Mutating a minibinder against a Chitinophaga Hsp90 activator homolog

A histidine, able both to pack against other side chains and to form hydrogen bonds, sat on a target helix facing the second and third helices of a 77-residue minibinder. The target was the Activator of Hsp90 ATPase homolog 1-like protein from Chitinophaga. Every structure and binding outcome described here was computed rather than measured.

Target sequence: MSTPGKTTGHTASQGWEIGVRRTFALSPAAAWETLFSQPILGIWLDNEANIAFQKGDTYTTASGITVTVTSVTEVKVIRMKWQQKGQADTSTLQIRVIPAKDKTTISFHHEWLANGAERESMKTYWTHVLDAIGHTLKG

Starting binder sequence: DIYAVLARMLRYLIENAESPPPRLLLNYFARRVRKAERALRRGEKPPLSDSEIKFILSYMREVLRQVEAARRARAAQ

In silico complex, binder last:
Amino acid sequence: MSTPGKTTGHTASQGWEIGVRRTFALSPAAAWETLFSQPILGIWLDNEANIAFQKGDTYTTASGITVTVTSVTEVKVIRMKWQQKGQADTSTLQIRVIPAKDKTTISFHHEWLANGAERESMKTYWTHVLDAIGHTLKG
Amino acid sequence: DIYAVLARMLRYLIENAESPPPRLLLNYFARRVRKAERALRRGEKPPLSDSEIKFILSYMREVLRQVEAARRARAAQ
Repeated sequence: MSTPGKTTGHTASQGWEIGVRRTFALSPAAAWETLFSQPILGIWLDNEANIAFQKGDTYTTASGITVTVTSVTEVKVIRMKWQQKGQADTSTLQIRVIPAKDKTTISFHHEWLANGAERESMKTYWTHVLDAIGHTLKG
Repeated sequence: DIYAVLARMLRYLIENAESPPPRLLLNYFARRVRKAERALRRGEKPPLSDSEIKFILSYMREVLRQVEAARRARAAQ
């Protein structure tokens, strides 16, 4: 029927979606503060970002991405609409910090992507973002 | 120097990327590379490890592949 291990990433409740995660040697509070402060904020959003990440806040990057915070639970999860310049549809980005013993897993989950090609592109993007965060934290 | 070459390649990819998300990460890398270039000119140790350079190159190759694929698709129309 399907190719083994090849049919993923599309559900009725989330459309085309991708999740990537990585565990870091940080407490949940430290991971949260790190994600939403420079220099890490400059990796996944913008070096010039001027947003408090409260419900309703919006910010447009120089590269043409507009994010609008739809919900936030401090040190747990934030959800935001993600609108790319030149696209009619809006996707949803969810960022979570998840306690893992004495470490923390940072999770990027992107839902309602336009198609499978965009899903693969965003999987590559978020994976590299997590790698860049890791390199930056090691110094 | 190698950092000047990397900076030029990153600028090319930023200008030719198909969508905004690659530009975000490429701009971050460009800032890191320019910092390393300035450190080298001052006779200081650049703040980029070999593993970070390899990581930057890996992503640059992926974005280049995307740019080339898009160009082929447009040429076929």

Each candidate added binder mutations to the best design so far and was compared with it.

The R31S+Y59H variant was dropped, with far worse predicted binding than the start. In the binder, Arg31 had hydrogen-bonded to the backbone of target Gly42 and rested against target Asn47, while Tyr59 had packed against the target's histidine, His128. The candidate could not be placed reliably, so its contacts offered no explanation.

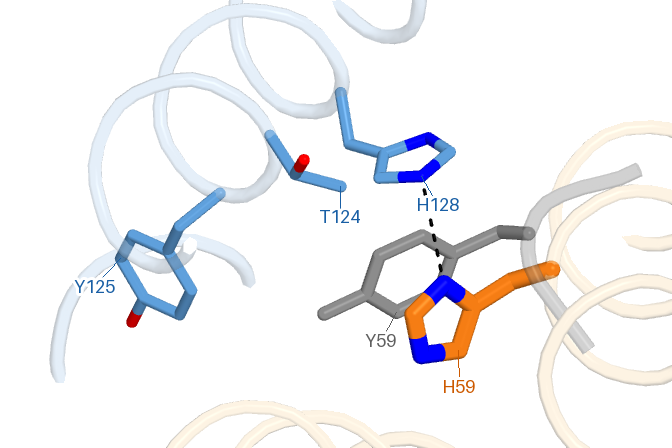
Y59H near target Thr124, Tyr125 and His128, with the old side chain gray, the new one orange and target residues blue. The close-ups each come from a single predicted structure, whose polar contacts are dashed; some don't hold up in repeat predictions, and the text doesn't count them.

The P22L+F55S variant far outperformed the start in predicted binding and became the best design so far. On the binder's second helix, Pro22 had only grazed target Tyr125, whereas Leu22 lay against target Ser121, Thr124 and Tyr125. On its third helix, Ser55 gave up the phenylalanine's packing against target His128, Asp131, Ala132 and His135, and Glu62 gained a hydrogen bond to target Thr124. Leucine's reach may have helped, or the small serine may have let the helix settle, but neither was tested alone.

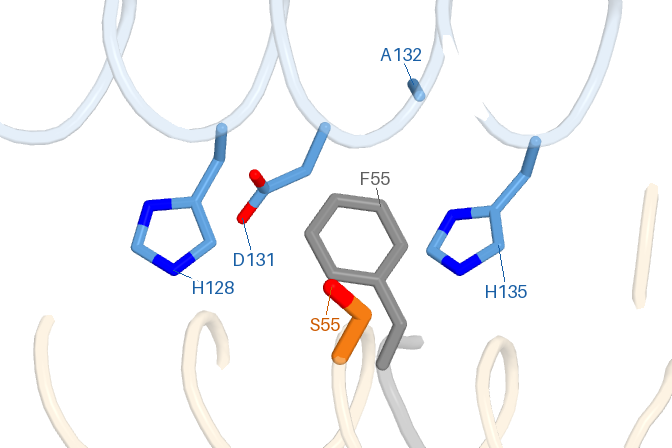
F55S beside target His128, Asp131, Ala132 and His135.

Binding was computed for S58E+Y59F, which helped, and both mutations were carried forward. Binder position 58 brushed target His128 before and after, and Phe59 met target Thr124 and His128 just as the tyrosine had. The contacts did not explain the gain.

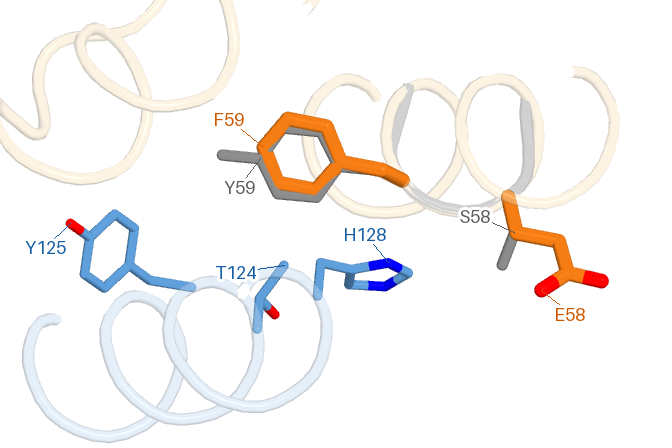
S58E+Y59F with target Thr124, Tyr125 and His128.

The predicted effect of F29G+E58A+E62Y on binding was strongly detrimental. In the binder, Gly29 lost the ring that had touched target Ala132, and Ala58 stayed peripheral. Tyr62 packed against target Ser121 and Thr124 but lacked the glutamate's hydrogen bonds to target Thr124 and His128. Binder Leu22 also lost its packing, so both polar and nonpolar losses may have contributed.

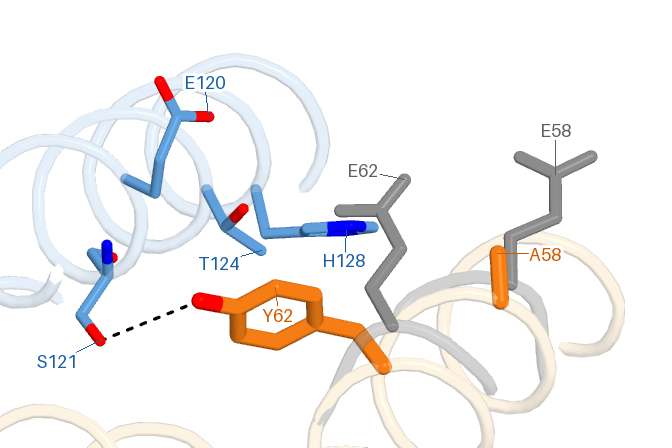
E58A+E62Y with target Glu120, Ser121, Thr124 and His128.

Against this target, L25F+Y28D+E58A was predicted to be very unfavorable. Binder Leu25 had nestled against target Tyr125, His128 and Val129, and Tyr28 had covered target Ile43, while Glu58 had made little contact. No dependable pose emerged. A charged aspartate would plausibly suit the nonpolar isoleucine poorly, although its share of the loss was unknown.

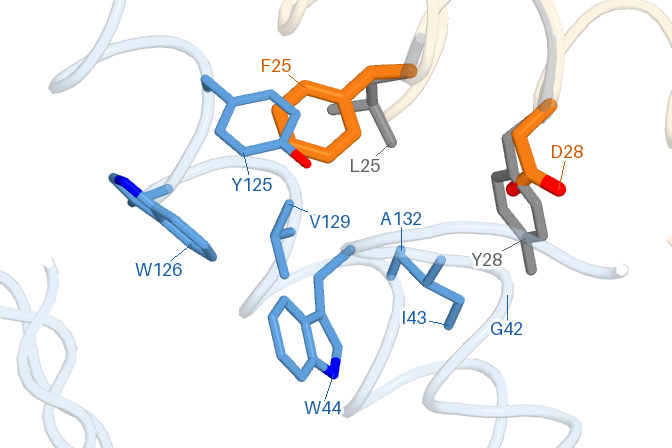
L25F+Y28D laid onto the earlier design's pose, near target Ile43, Tyr125, Val129 and Ala132.

L25F+R31S made predicted binding much weaker. Binder Phe25 kept the leucine's partners and added target Ile43 and Ala132, while Ser31 lost the arginine's light touch on target Gly42 and Asn47. Meanwhile, binder Pro20, Leu24 and Phe29 lost their packing against target Ile65, Leu45 and Ala132, respectively. The larger ring may have gained its contacts at its neighbors' expense.

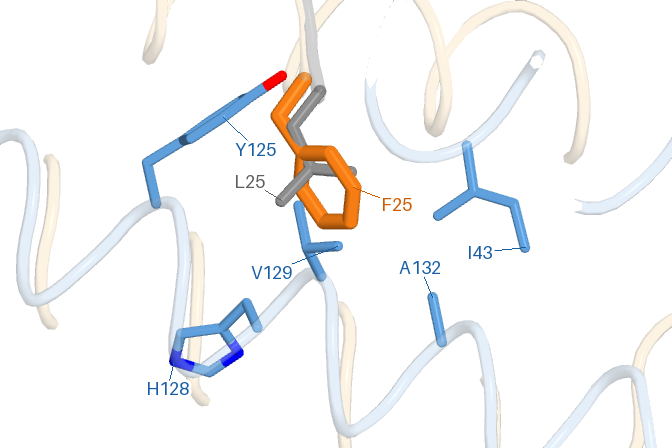
L25F among target Ile43, Tyr125, His128, Val129 and Ala132.

The P21I+S55Q variant was discarded, as it was predicted to bind far worse. Near the start of the binder's second helix, Ile21 kept target Met122 and Tyr125 but traded target Ile65 and Gln84 for Trp82 and Ser121. Binder Gln55 reached further than serine, hydrogen-bonding to the backbone of target His128 and meeting Asp131, Ala132 and His135. Yet binder Phe29 and Glu52 lost their packing, suggesting that the new contacts disturbed the wider fit.

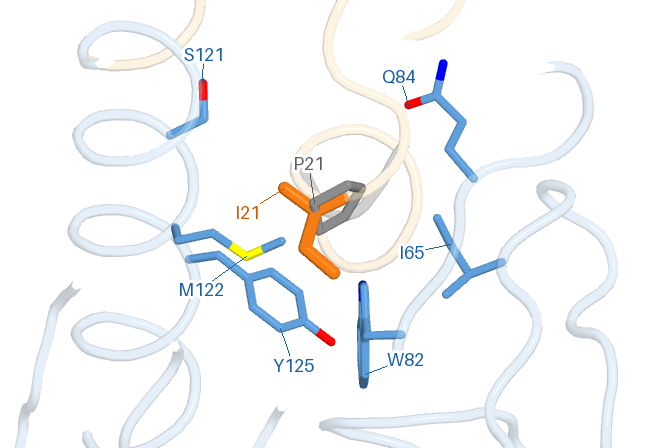
P21I with target Ile65, Trp82, Gln84, Ser121, Met122 and Tyr125.

The L24M+F59Y variant's modelled binding roughly paralleled that of the best design so far, which was retained. Binder Met24 exchanged the leucine's contact with target Leu45 for Thr61, Ser63, Ile65 and Tyr125. Binder Tyr59 kept the same partners as phenylalanine. Touching more of the target brought no net benefit, though opposing effects could have cancelled.

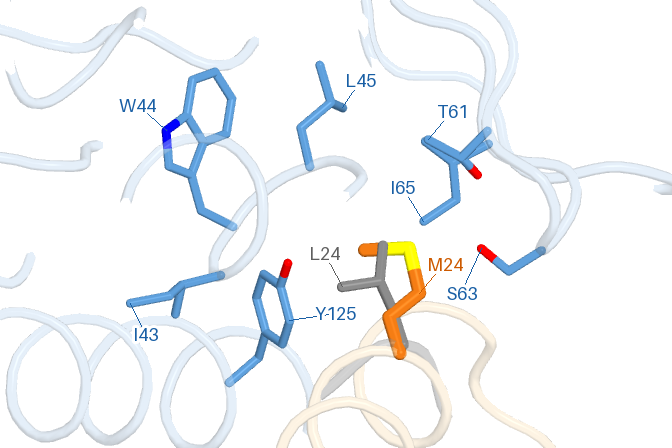
L24M near target Leu45, Thr61, Ser63, Ile65 and Tyr125.

Binding was modelled for L22V+E62M, which hurt it greatly. The binder's shorter Val22 only skimmed target Ser121 and Tyr125, where leucine had packed. Binder Met62 still lay against target Thr124 but could not replace the carboxylate's hydrogen bonds, and binder Gln66 lost its own bond to that threonine. Lost reach and lost polarity were both plausible causes.

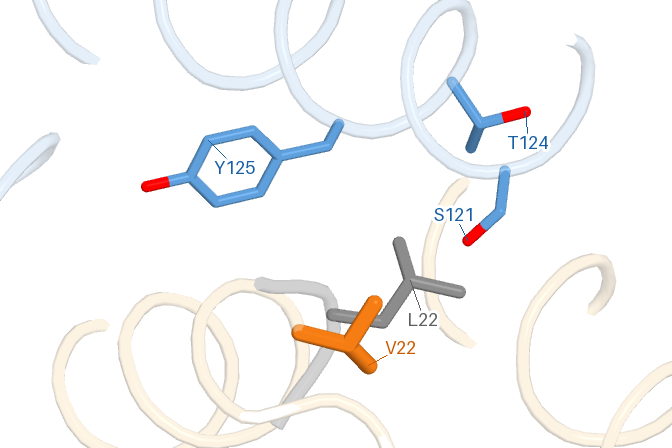
L22V facing target Ser121, Thr124 and Tyr125.

The computed effect of L22I+L25D+F59Y on binding was severely detrimental. The binder adopted a different pose, in which its Ile22 and Tyr59 had no stable partners and its Asp25 hydrogen-bonded to target Ser27, outside the original site. Burying a charge where leucine had met target Tyr125 and Val129 would be costly, which may explain the move.

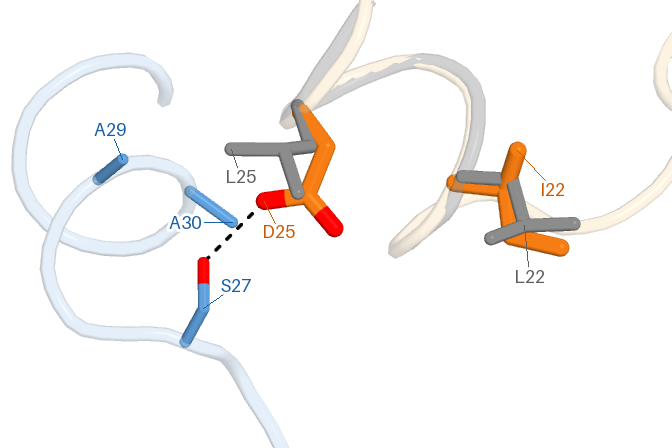
L22I+L25D with the old binder laid onto the new pose, near target Ser27, Ala29 and Ala30.

For Y28F+S51N, the binding prediction was unfavorable. Binder Phe28 covered target Ile43 as tyrosine had, but Asn51, on the binder's third helix, lost the serine's hydrogen bond to target His135. That bond was the visible loss, although the missing tyrosine hydroxyl could also have mattered.

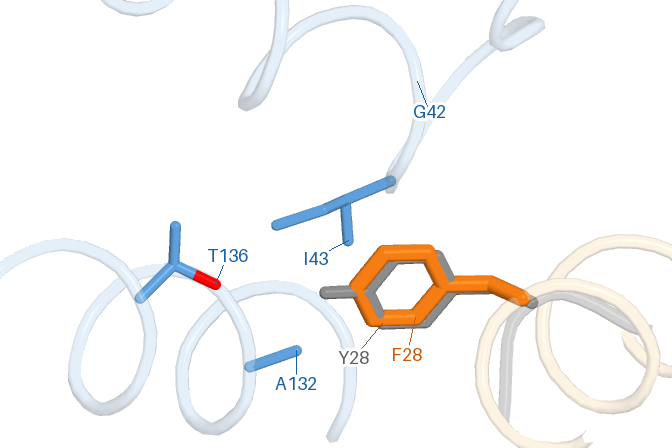
Y28F beside target Gly42, Ile43, Ala132 and Thr136.

L24S+F29Y+Q66H made predicted binding stronger, and this candidate became the best design so far. Binder Ser24 and Tyr29 touched target Leu45 and Ala132, respectively, more lightly than their predecessors. Binder His66 kept the glutamine's contact with target Glu120 and hydrogen bond to Thr124, lost the bond to target Ser121, and added packing against Thr124. A ring that both packs and bonds may suit this polar patch, but no candidate isolated it.

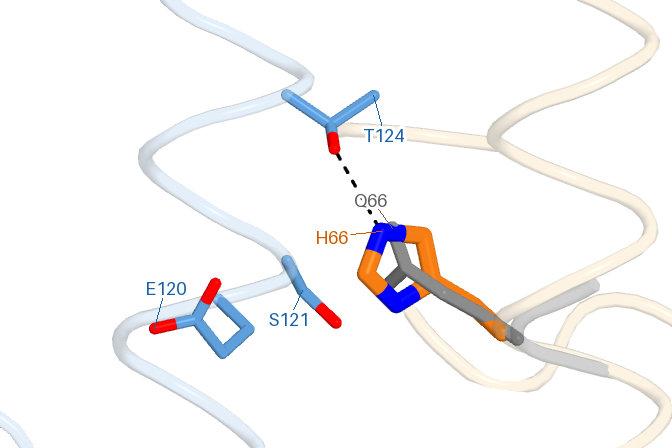
Q66H with target Glu120, Ser121 and Thr124.

The E52Y+E58I variant was dropped for worse predicted binding. Binder Tyr52 leaned on target His135 as glutamate had, and Ile58 lost a faint contact with target His128. Binder Tyr29 gained a hydrogen bond to that residue, but Ser55 lost its bond to target His135 and Glu62 its packing against target Thr124. The binder's third helix may have sat less well.

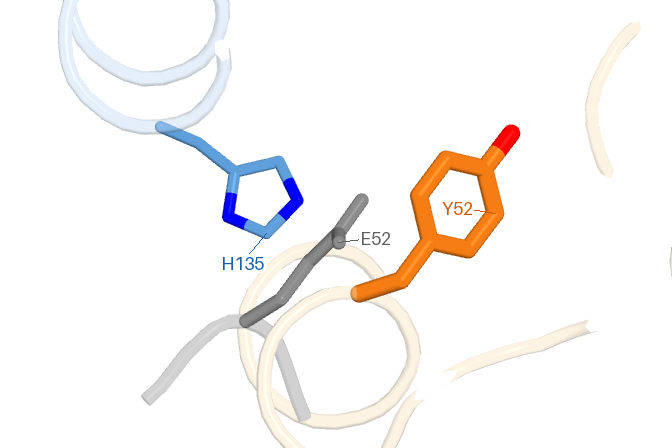
E52Y next to target His135.

The L22Y+E62F variant underperformed the best design so far in computed binding. Of the leucine's partners, binder Tyr22 retained only target Tyr125. Binder Phe62 met target Ser121 and Thr124 without the glutamate's hydrogen bonds, and His66 lost its bond to target Thr124. New bonds from binder Pro20 and Ser24 to Ser63, in a target loop, apparently did not compensate.

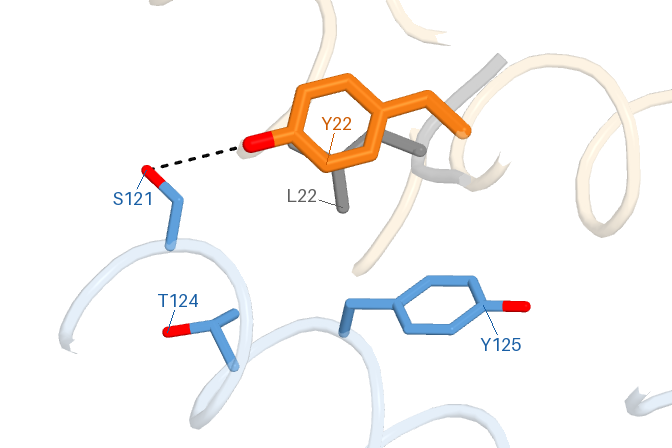
L22Y facing target Ser121, Thr124 and Tyr125.

Binding was predicted for F59H+H66R, which hurt it badly. Binder Phe59 had covered target Thr124 and His128, and His66 had engaged target Glu120 and Thr124. The new pose was too uncertain to interpret. Both candidates with His59 ended this way, hinting that the smaller, more polar ring fitted poorly, though each carried another mutation.

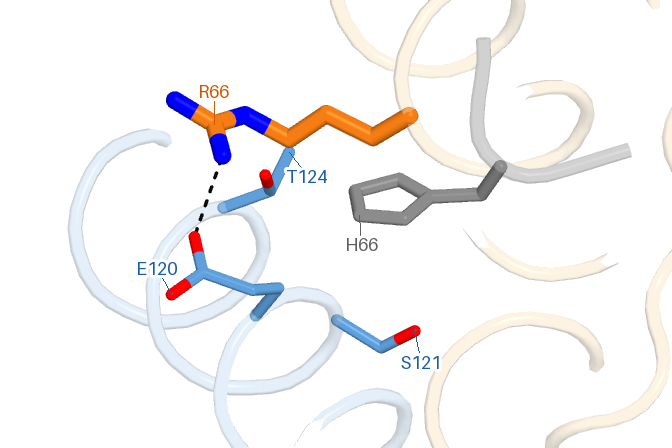
H66R near target Glu120, Ser121 and Thr124.

The modelled effect of R31I+E52P on binding was detrimental. Binder Ile31 lost the arginine's glancing contacts with target Gly42 and Asn47, and Pro52 no longer reached target His135. Binder Ser55 lost its hydrogen bond to that histidine too. Proline lacks a backbone amide hydrogen and may have unsettled the third helix, outweighing contacts gained along the second.

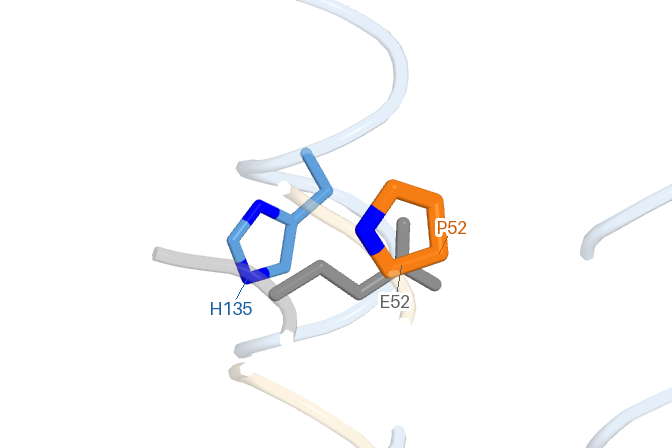
E52P next to target His135.

Against the target, E58D+E62S was computed to be unfavorable. Binder Asp58 formed a hydrogen bond to target His135, but the short Ser62 lost the bonds to target Thr124 and His128. The pose shifted, bringing some new contacts while binder Pro21 came off target Ile65 and Leu25 off target His128. Polarity without glutamate's length or charge seemed insufficient.

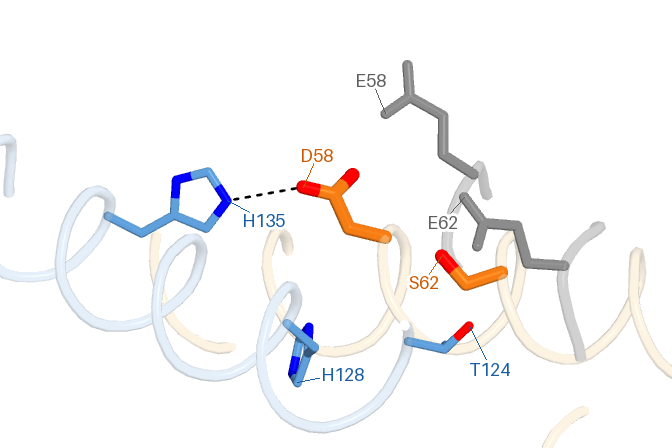
E58D+E62S with target Thr124, His128 and His135.

The best design overall carried P22L+L24S+F29Y+F55S+S58E+Y59F+Q66H. It was predicted to bind far better than the start, with a confidently modelled interface.

Final binder sequence: DIYAVLARMLRYLIENAESPPLRSLLNYYARRVRKAERALRRGEKPPLSDSEIKSILEFMREVLRHVEAARRARAAQ

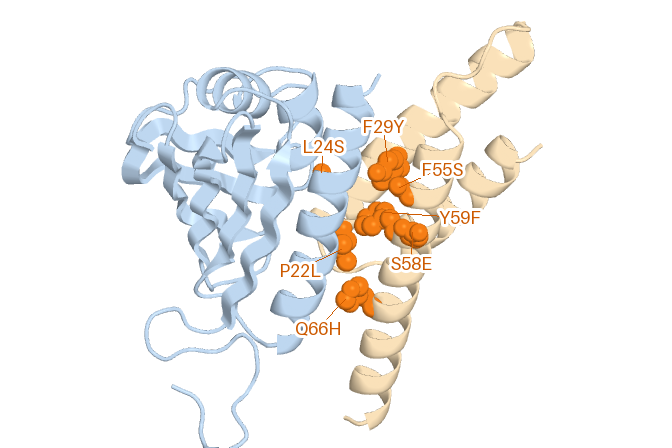
The final complex, with the target pale blue, the binder pale orange and side chains that differ from the start as orange spheres.

The predictions favored a largely nonpolar face on the binder's second helix. Its Pro20 and Pro21 sat against target Ile65 and Gln84, with Pro21 also reaching target Trp82, Met122 and Tyr125. Leucines at binder positions 22 and 25 covered the target helix from Ser121 to Val129, and binder Tyr28 covered target Ile43.

On the binder's third helix, they favored a mix of packing and hydrogen bonding: Phe59 and Glu62 at target Thr124 and His128, His66 at target Glu120 and Thr124, and Glu52 with a small Ser55 at target His135.

Every candidate that replaced binder Leu22, Leu25, Tyr28, Arg31, Glu52 or Glu62 fared worse. Because mutations always came in groups, these were patterns rather than isolated effects. The predictions argued most against charge or extra bulk at binder position 25, losing the carboxylate at 62, and adding contacts that cost existing ones.